The binder covered a stretch of helices and adjoining loops on an HMG box domain-containing protein from Chaetoceros debilis, a surface where aromatic side chains lie among arginines. All structures and binding effects described here were computed, and experiments would be needed to confirm them.

Target sequence: MSTEFNDGEKPLRNMSAYFIFSAEERPKLRLEFPNMSFREGADRISARFQALTPTQREKYTKMSQLEMERYIRETLEWKNAQLDKERYKWESLEWKNEIERLILLIGASFC

Starting minibinder, the first lead: SLEEYLEPIYRHFDRYYQTGDKKYLEKALEALRKVKREASEDEYDFALEEVATFMWEIKVNPGLPEEFRRRNQ

The predicted pose of the binder on its target:
Amino acid sequence: MSTEFNDGEKPLRNMSAYFIFSAEERPKLRLEFPNMSFREGADRISARFQALTPTQREKYTKMSQLEMERYIRETLEWKNAQLDKERYKWESLEWKNEIERLILLIGASFC
Amino acid sequence: SLEEYLEPIYRHFDRYYQTGDKKYLEKALEALRKVKREASEDEYDFALEEVATFMWEIKVNPGLPEEFRRRNQ
Repeated sequence: MSTEFNDGEKPLRNMSAYFIFSAEERPKLRLEFPNMSFREGADRISARFQALTPTQREKYTKMSQLEMERYIRETLEWKNAQLDKERYKWESLEWKNEIERLILLIGASFC
Repeated sequence: SLEEYLEPIYRHFDRYYQTGDKKYLEKALEALRKVKREASEDEYDFALEEVATFMWEIKVNPGLPEEFRRRNQ
């Protein structure tokens, strides 16, 4: 795949190990507990995450570390591009873009 | 505290499950914006990830609000 420099958008932050685990686990919990509230699911996921052994957690830590490396690389490239260009970004929409990007990362990681 | 910031967000998620009304998605996003303005970066990061997890769940289970209403009749 050709890696193209994207100088127009601030890089999306990395995914935490907990978030990666949560995205994988919540569909399973929904099958087990069809009527659970979102909060009940969050509590169950937190307990299951805390119960992981170091070996079990390694999968999620490695995925998070790869996301951290991507974030650092893209942030440096983006900052270098900003030195050469004027800014035209909508700050008020940045957080919606972060949500959409995370949703796409979940889909790419588990589908 | 993080719990205080999360409580209104979780409440709006559950109201979306109960109604299917997209206004509750908008209210959750507004509550997330407040976290971004007022809370620590770590608190915001966690809340953002929770919102993304919720959006993922409704994306993969688009009929979930209808199923909640059916089960609670």

## Variant 1: Y10E

Here Y10E, in helix 1, lowered predicted binding. The tyrosine had rested against the target's F38 and R39. The variant could not be placed reliably, so its contacts are unknown, but a charge complementary to arginine was apparently no substitute for the ring.

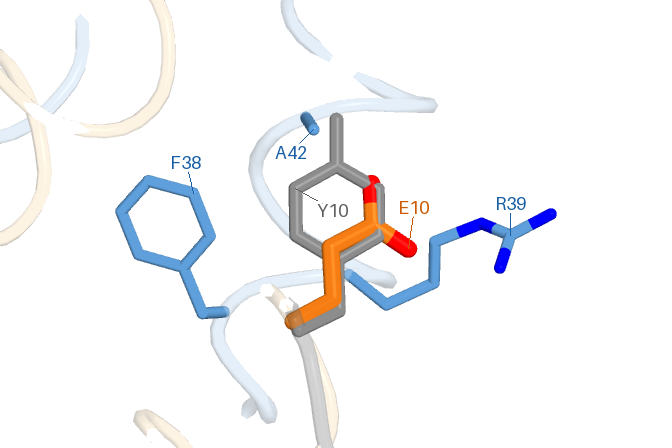
Y10E laid onto the earlier pose, with the old side chain gray, the new one orange and target residues F38, R39 and A42 blue. The close-ups each come from a single predicted structure, whose polar contacts are dashed; a bond that most other predictions lack is treated as absent in the text.

## Variant 2: L32W

With L32W, in helix 2, modelled binding worsened. The leucine had touched the target's I99, and no convincing arrangement emerged for the variant. Tryptophan may have been too bulky for that space.

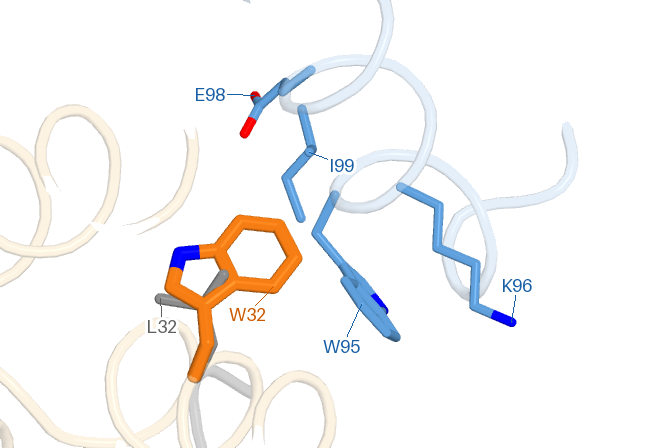
L32W laid onto the earlier pose, beside target W95, K96, E98 and I99.

## Variant 3: W56L

The W56L form was predicted to grip the target about as tightly as the current lead. In helix 3, tryptophan had met target I106 and G107, while leucine reached only I106. The binder shifted and its D45 lost a salt bridge to target R13, yet the large ring seemed dispensable. The lead kept W56.

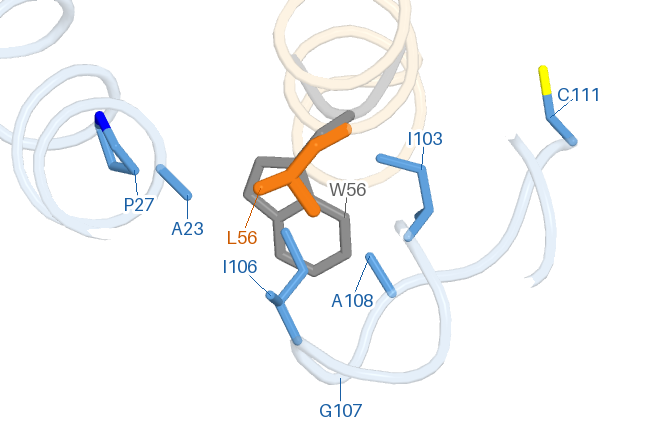
W56L with nearby target residues, including I103, I106 and G107.

## Variant 4: L29F

The binder with L29F matched the current lead in predicted binding and was not carried forward. Either side chain reached from helix 2 to target W95. The aromatic ring brought no evident advantage, although binder Y10 gained contact with target A42.

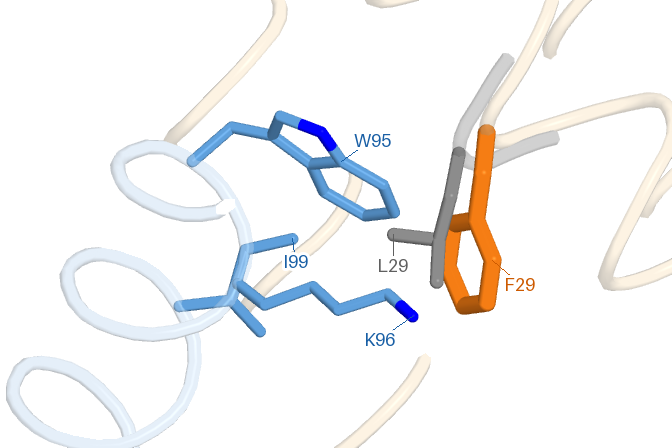
L29F beside target W95, K96 and I99.

## Variant 5: F54V/K59E

Here F54V/K59E, both in helix 3, reduced computed binding. F54 had leaned on target F38, while K59 only grazed target I103. No dependable pose was found. Valine may have been too short to reach F38, but its effect cannot be separated from the charge reversal.

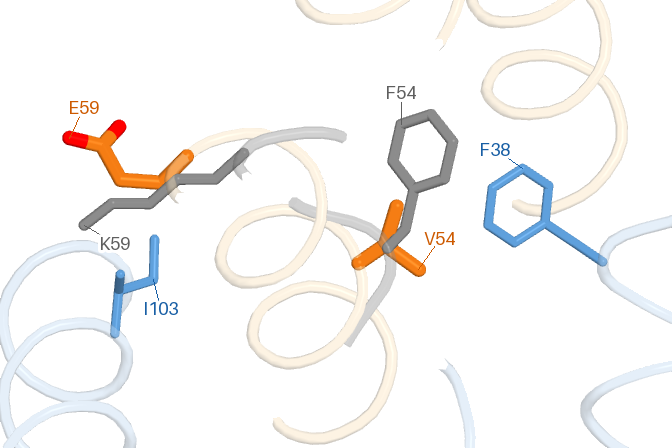
F54V/K59E with target F38 and I103.

## Variant 6: L64Y

For L64Y, in helix 4, the prediction was weaker binding. Leucine had lain against target R30, and the variant's position on the target was uncertain. Perhaps the larger, rigid ring fitted poorly there.

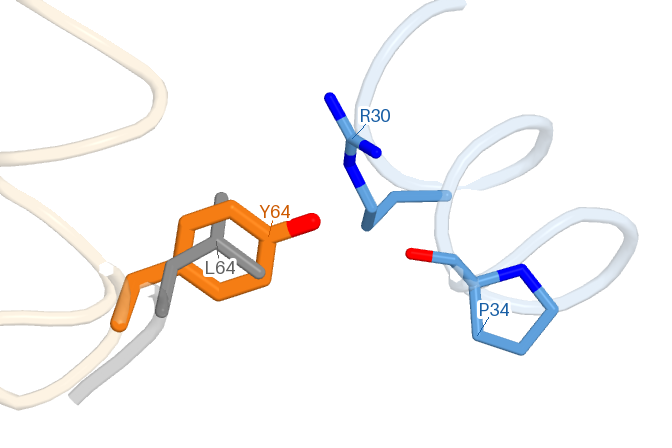
L64Y laid onto the earlier pose, near target R30 and P34.

## Variant 7: E49H

The E49H form was predicted to grip far more tightly and became the current lead. This helix 3 glutamate had hydrogen-bonded to target S16, including its backbone, and touched target F19. Histidine gave up those bonds and settled against target M15 and F19. A mostly neutral ring plausibly suited these nonpolar neighbours better than a carboxylate, which is costly to strip of water.

The pose also shifted, so the benefit may have been distributed. Binder Y10 gained packing with target A42, and binder Y17 with target R30, while binder F46 moved from target Y18 to F19. Binder A52 and T53 lost contact with target F19 and F38, respectively.

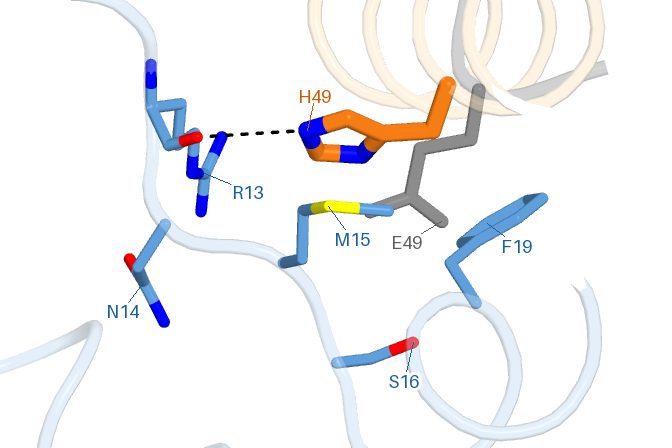
E49H among target R13, N14, M15, S16 and F19.

## Variant 8: L64A

The binder with L64A was computed to bind about as well as the current lead, which kept its leucine. In the shifted pose, neither residue made lasting contact with the target. Taken with the earlier tyrosine, this suggests that the position tolerated trimming better than enlargement, although the replacements were made in different leads.

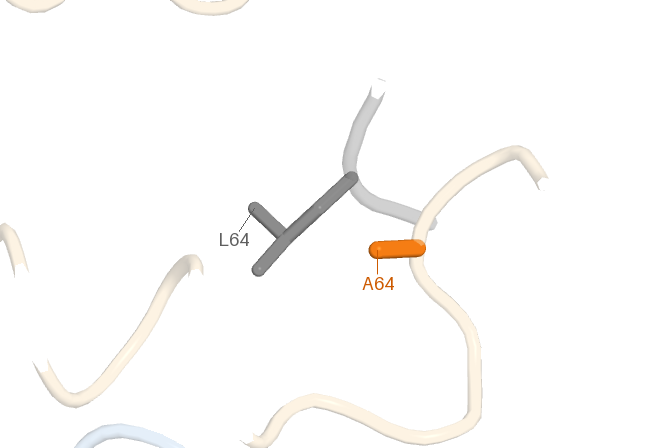
L64A with the old binder laid onto the new pose and no target residue close enough to draw.

## Variant 9: D45E

Here D45E lowered predicted binding sharply. The helix 3 aspartate had sat against target R13, whereas glutamate found no stable partner. The binder moved, and its Y17, E50 and T53 lost packing with target R30, F19 and S22, respectively. Since the charge was unchanged, the extra methylene probably spoiled the local geometry.

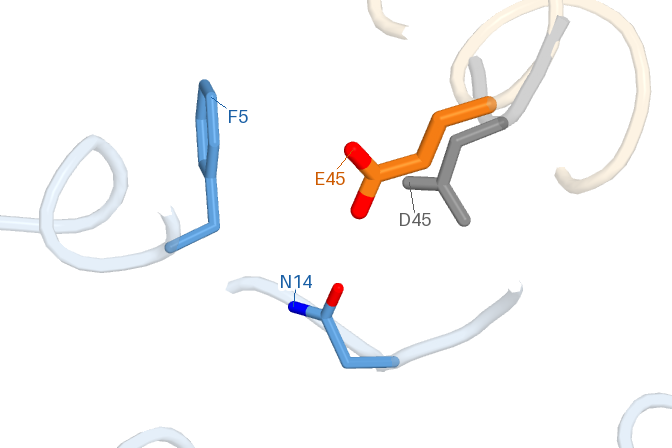
D45E with the old binder laid onto the new pose, near target F5 and N14.

## Variant 10: K36M/F54I

With K36M/F54I, modelled binding improved, and both replacements were carried forward. In helix 2, K36 had made no persistent contact, but methionine reached target W95, a reasonable partner for a flexible nonpolar chain. Isoleucine preserved the phenylalanine's contacts with target R26 and F38.

More of helix 2 engaged as well: binder E26 formed a salt bridge with target K96, and binder L32 and R33 met target I99 and W95, respectively. Neither replacement was tried alone, so the credit belongs to the pair.

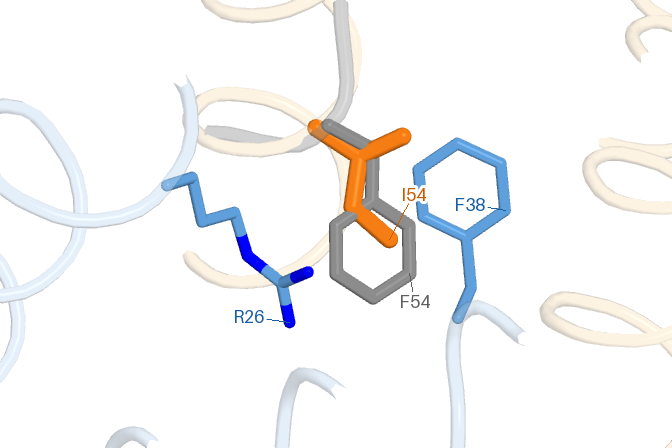
F54I with the old binder laid onto the new pose, beside target R26 and F38.

## Variant 11: Y44T

The Y44T form was expected to hold the target about as tightly as the current lead and was not kept. Tyrosine, in helix 3, had hydrogen-bonded to target E98, while threonine made no regular contact. That bond appeared expendable, as did the salt bridges lost between binder E3 and target R39 and between binder E57 and target R26.

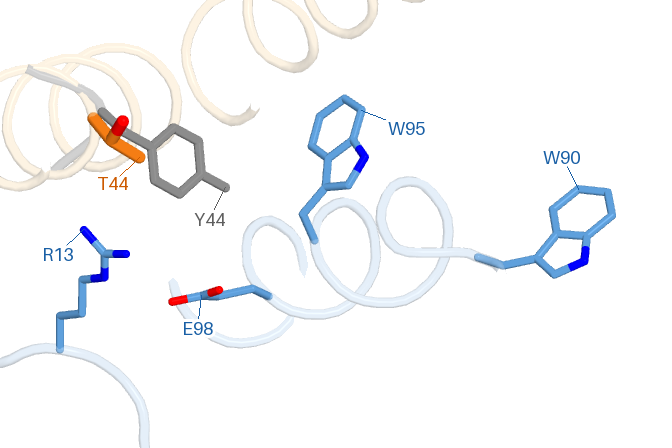
Y44T with target R13, W90, W95 and E98.

## Variant 12: E57L

The binder with E57L fell far below the current lead in predicted binding. From helix 3, glutamate had touched target R26, R30 and F38 and formed salt bridges with the arginines. Leucine kept the packing and added target P27, but could not pair with a charge. Losing the acid at this basic patch was the likely cost, though the bridge from binder E26 to target K96 also disappeared.

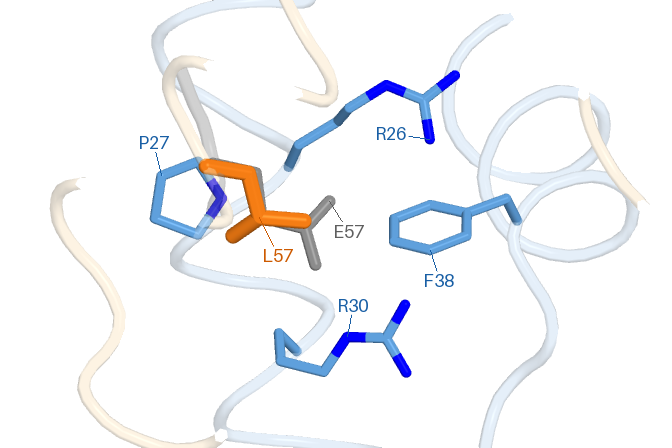
E57L among target R26, P27, R30 and F38.

## Variant 13: T53L

Here T53L weakened computed binding. This helix 3 threonine had fitted against target S22 and A23 and hydrogen-bonded to target R26. Leucine extended the packing to target F19 and I106 but forfeited the bond, and binder D14 lost packing with target F38. A small hydroxyl-bearing residue seemed to suit the site better than added hydrophobic bulk.

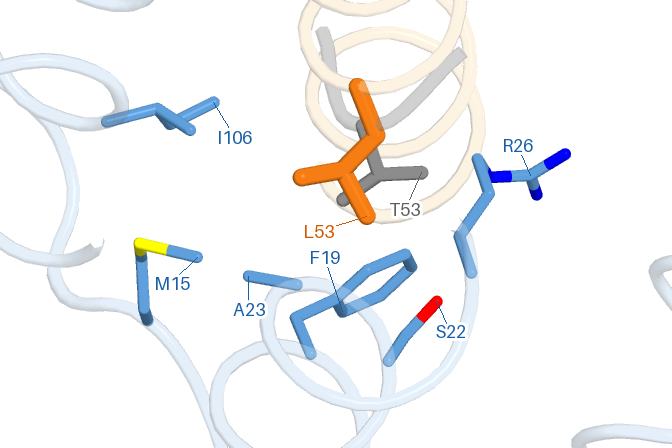
T53L with target residues including F19, S22, A23, R26 and I106.

## Variant 14: A52N

For A52N, in helix 3, predicted binding held, and the lead stayed unchanged. Alanine had touched target L102, whereas asparagine had no consistent partner. Binder H49 also lost touch with L102, suggesting that these contacts contributed little.

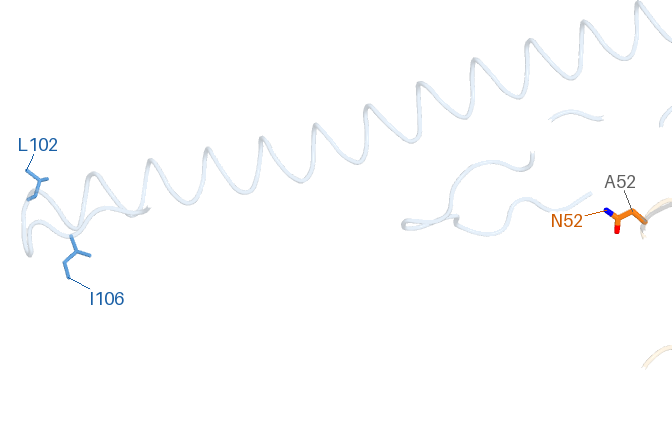
A52N near target L102 and I106.

## Variant 15: L48Y

The L48Y form was predicted to grip more tightly and became the current lead. Leucine, in helix 3, had nestled against target E98, I99 and L102, yet tyrosine merely brushed target L12. Binder W56 gained a hydrogen bond to the backbone of target A23, while helix 2 lost contacts with target W95, K96 and I99. The contacts do not readily explain the improvement.

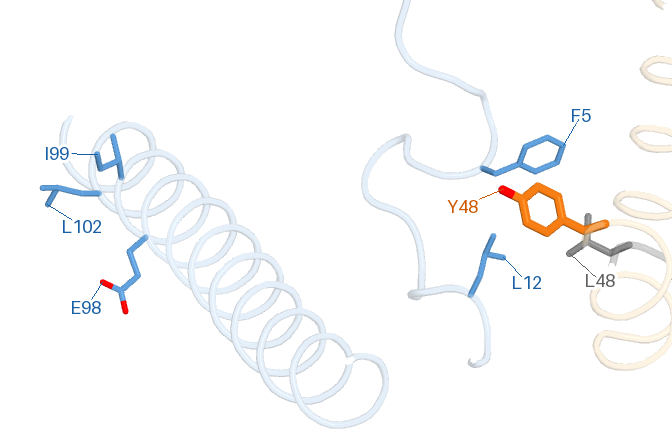
L48Y with target F5, L12, E98, I99 and L102.

## Variant 16: E57D

The binder with E57D roughly equalled the current lead in modelled binding, and glutamate was retained. The shorter acid lost the salt bridge to target R26 but still touched it, and kept the bridge to target R30 as the pose shifted. Set beside E57L, this suggests that negative charge near R30 mattered more than side-chain length.

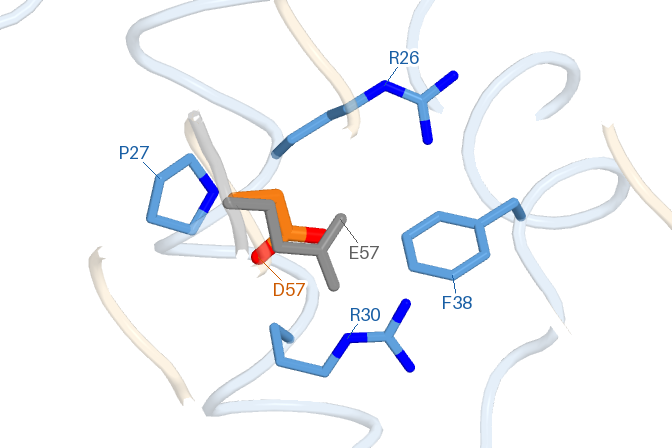
E57D with the old binder laid onto the new pose, among target R26, P27, R30 and F38.

## Variant 17: D14L

Here D14L greatly reduced predicted binding. The helix 1 aspartate had lain against target S37 and hydrogen-bonded to the backbone of target F38. Leucine scarcely reached F38, and the binder shifted. A hydrocarbon side chain cannot accept a hydrogen bond from a backbone amide, so an anchor was probably lost.

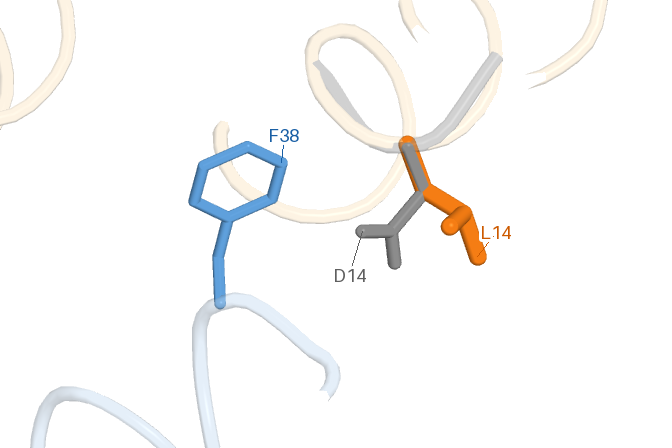
D14L with the old binder laid onto the new pose, beside target F38.

## What the target wants from a binder

The best design was variant 15, carrying K36M/L48Y/E49H/F54I. Its interface was modelled with confidence, and its predicted binding was far better than that of the start.

Final sequence: SLEEYLEPIYRHFDRYYQTGDKKYLEKALEALRKVMREASEDEYDFAYHEVATIMWEIKVNPGLPEEFRRRNQ

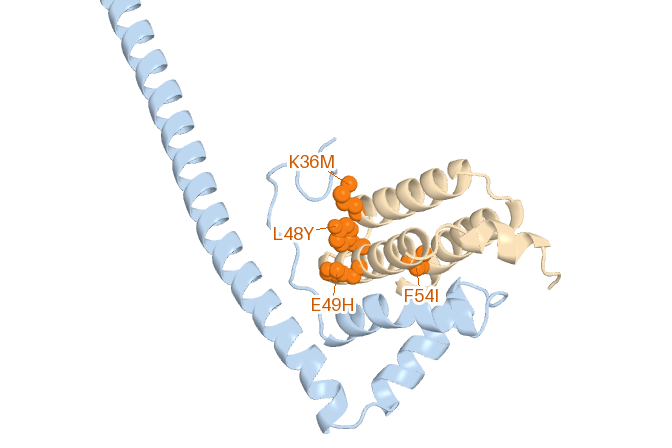
The whole final complex, with the target pale blue, the binder pale orange and side chains that differ from the start as orange spheres.

The predictions favored an interface carried mainly by binder helices 1 and 3. Its nonpolar part gathered binder Y10, F13, Y17 and I54 around target F38, and set binder F46 and H49 against target F19, with histidine much preferred to glutamate at 49. Tyrosine was favored at binder position 48 for unclear reasons, and M36 and I54 were supported only as a pair.

The favored polar residues on the binder were aspartate at 14 for the backbone of target F38, aspartate at 45 for target R13, threonine at 53 for target R26, and either acid at 57 for target R30. Binder positions 29, 44, 52 and 56 tolerated the replacements tried. The predictions argued against leucine at 14, 53 or 57, a longer acid at 45, glutamate at 10, bulky aromatics at 32 or 64, and the F54V/K59E combination.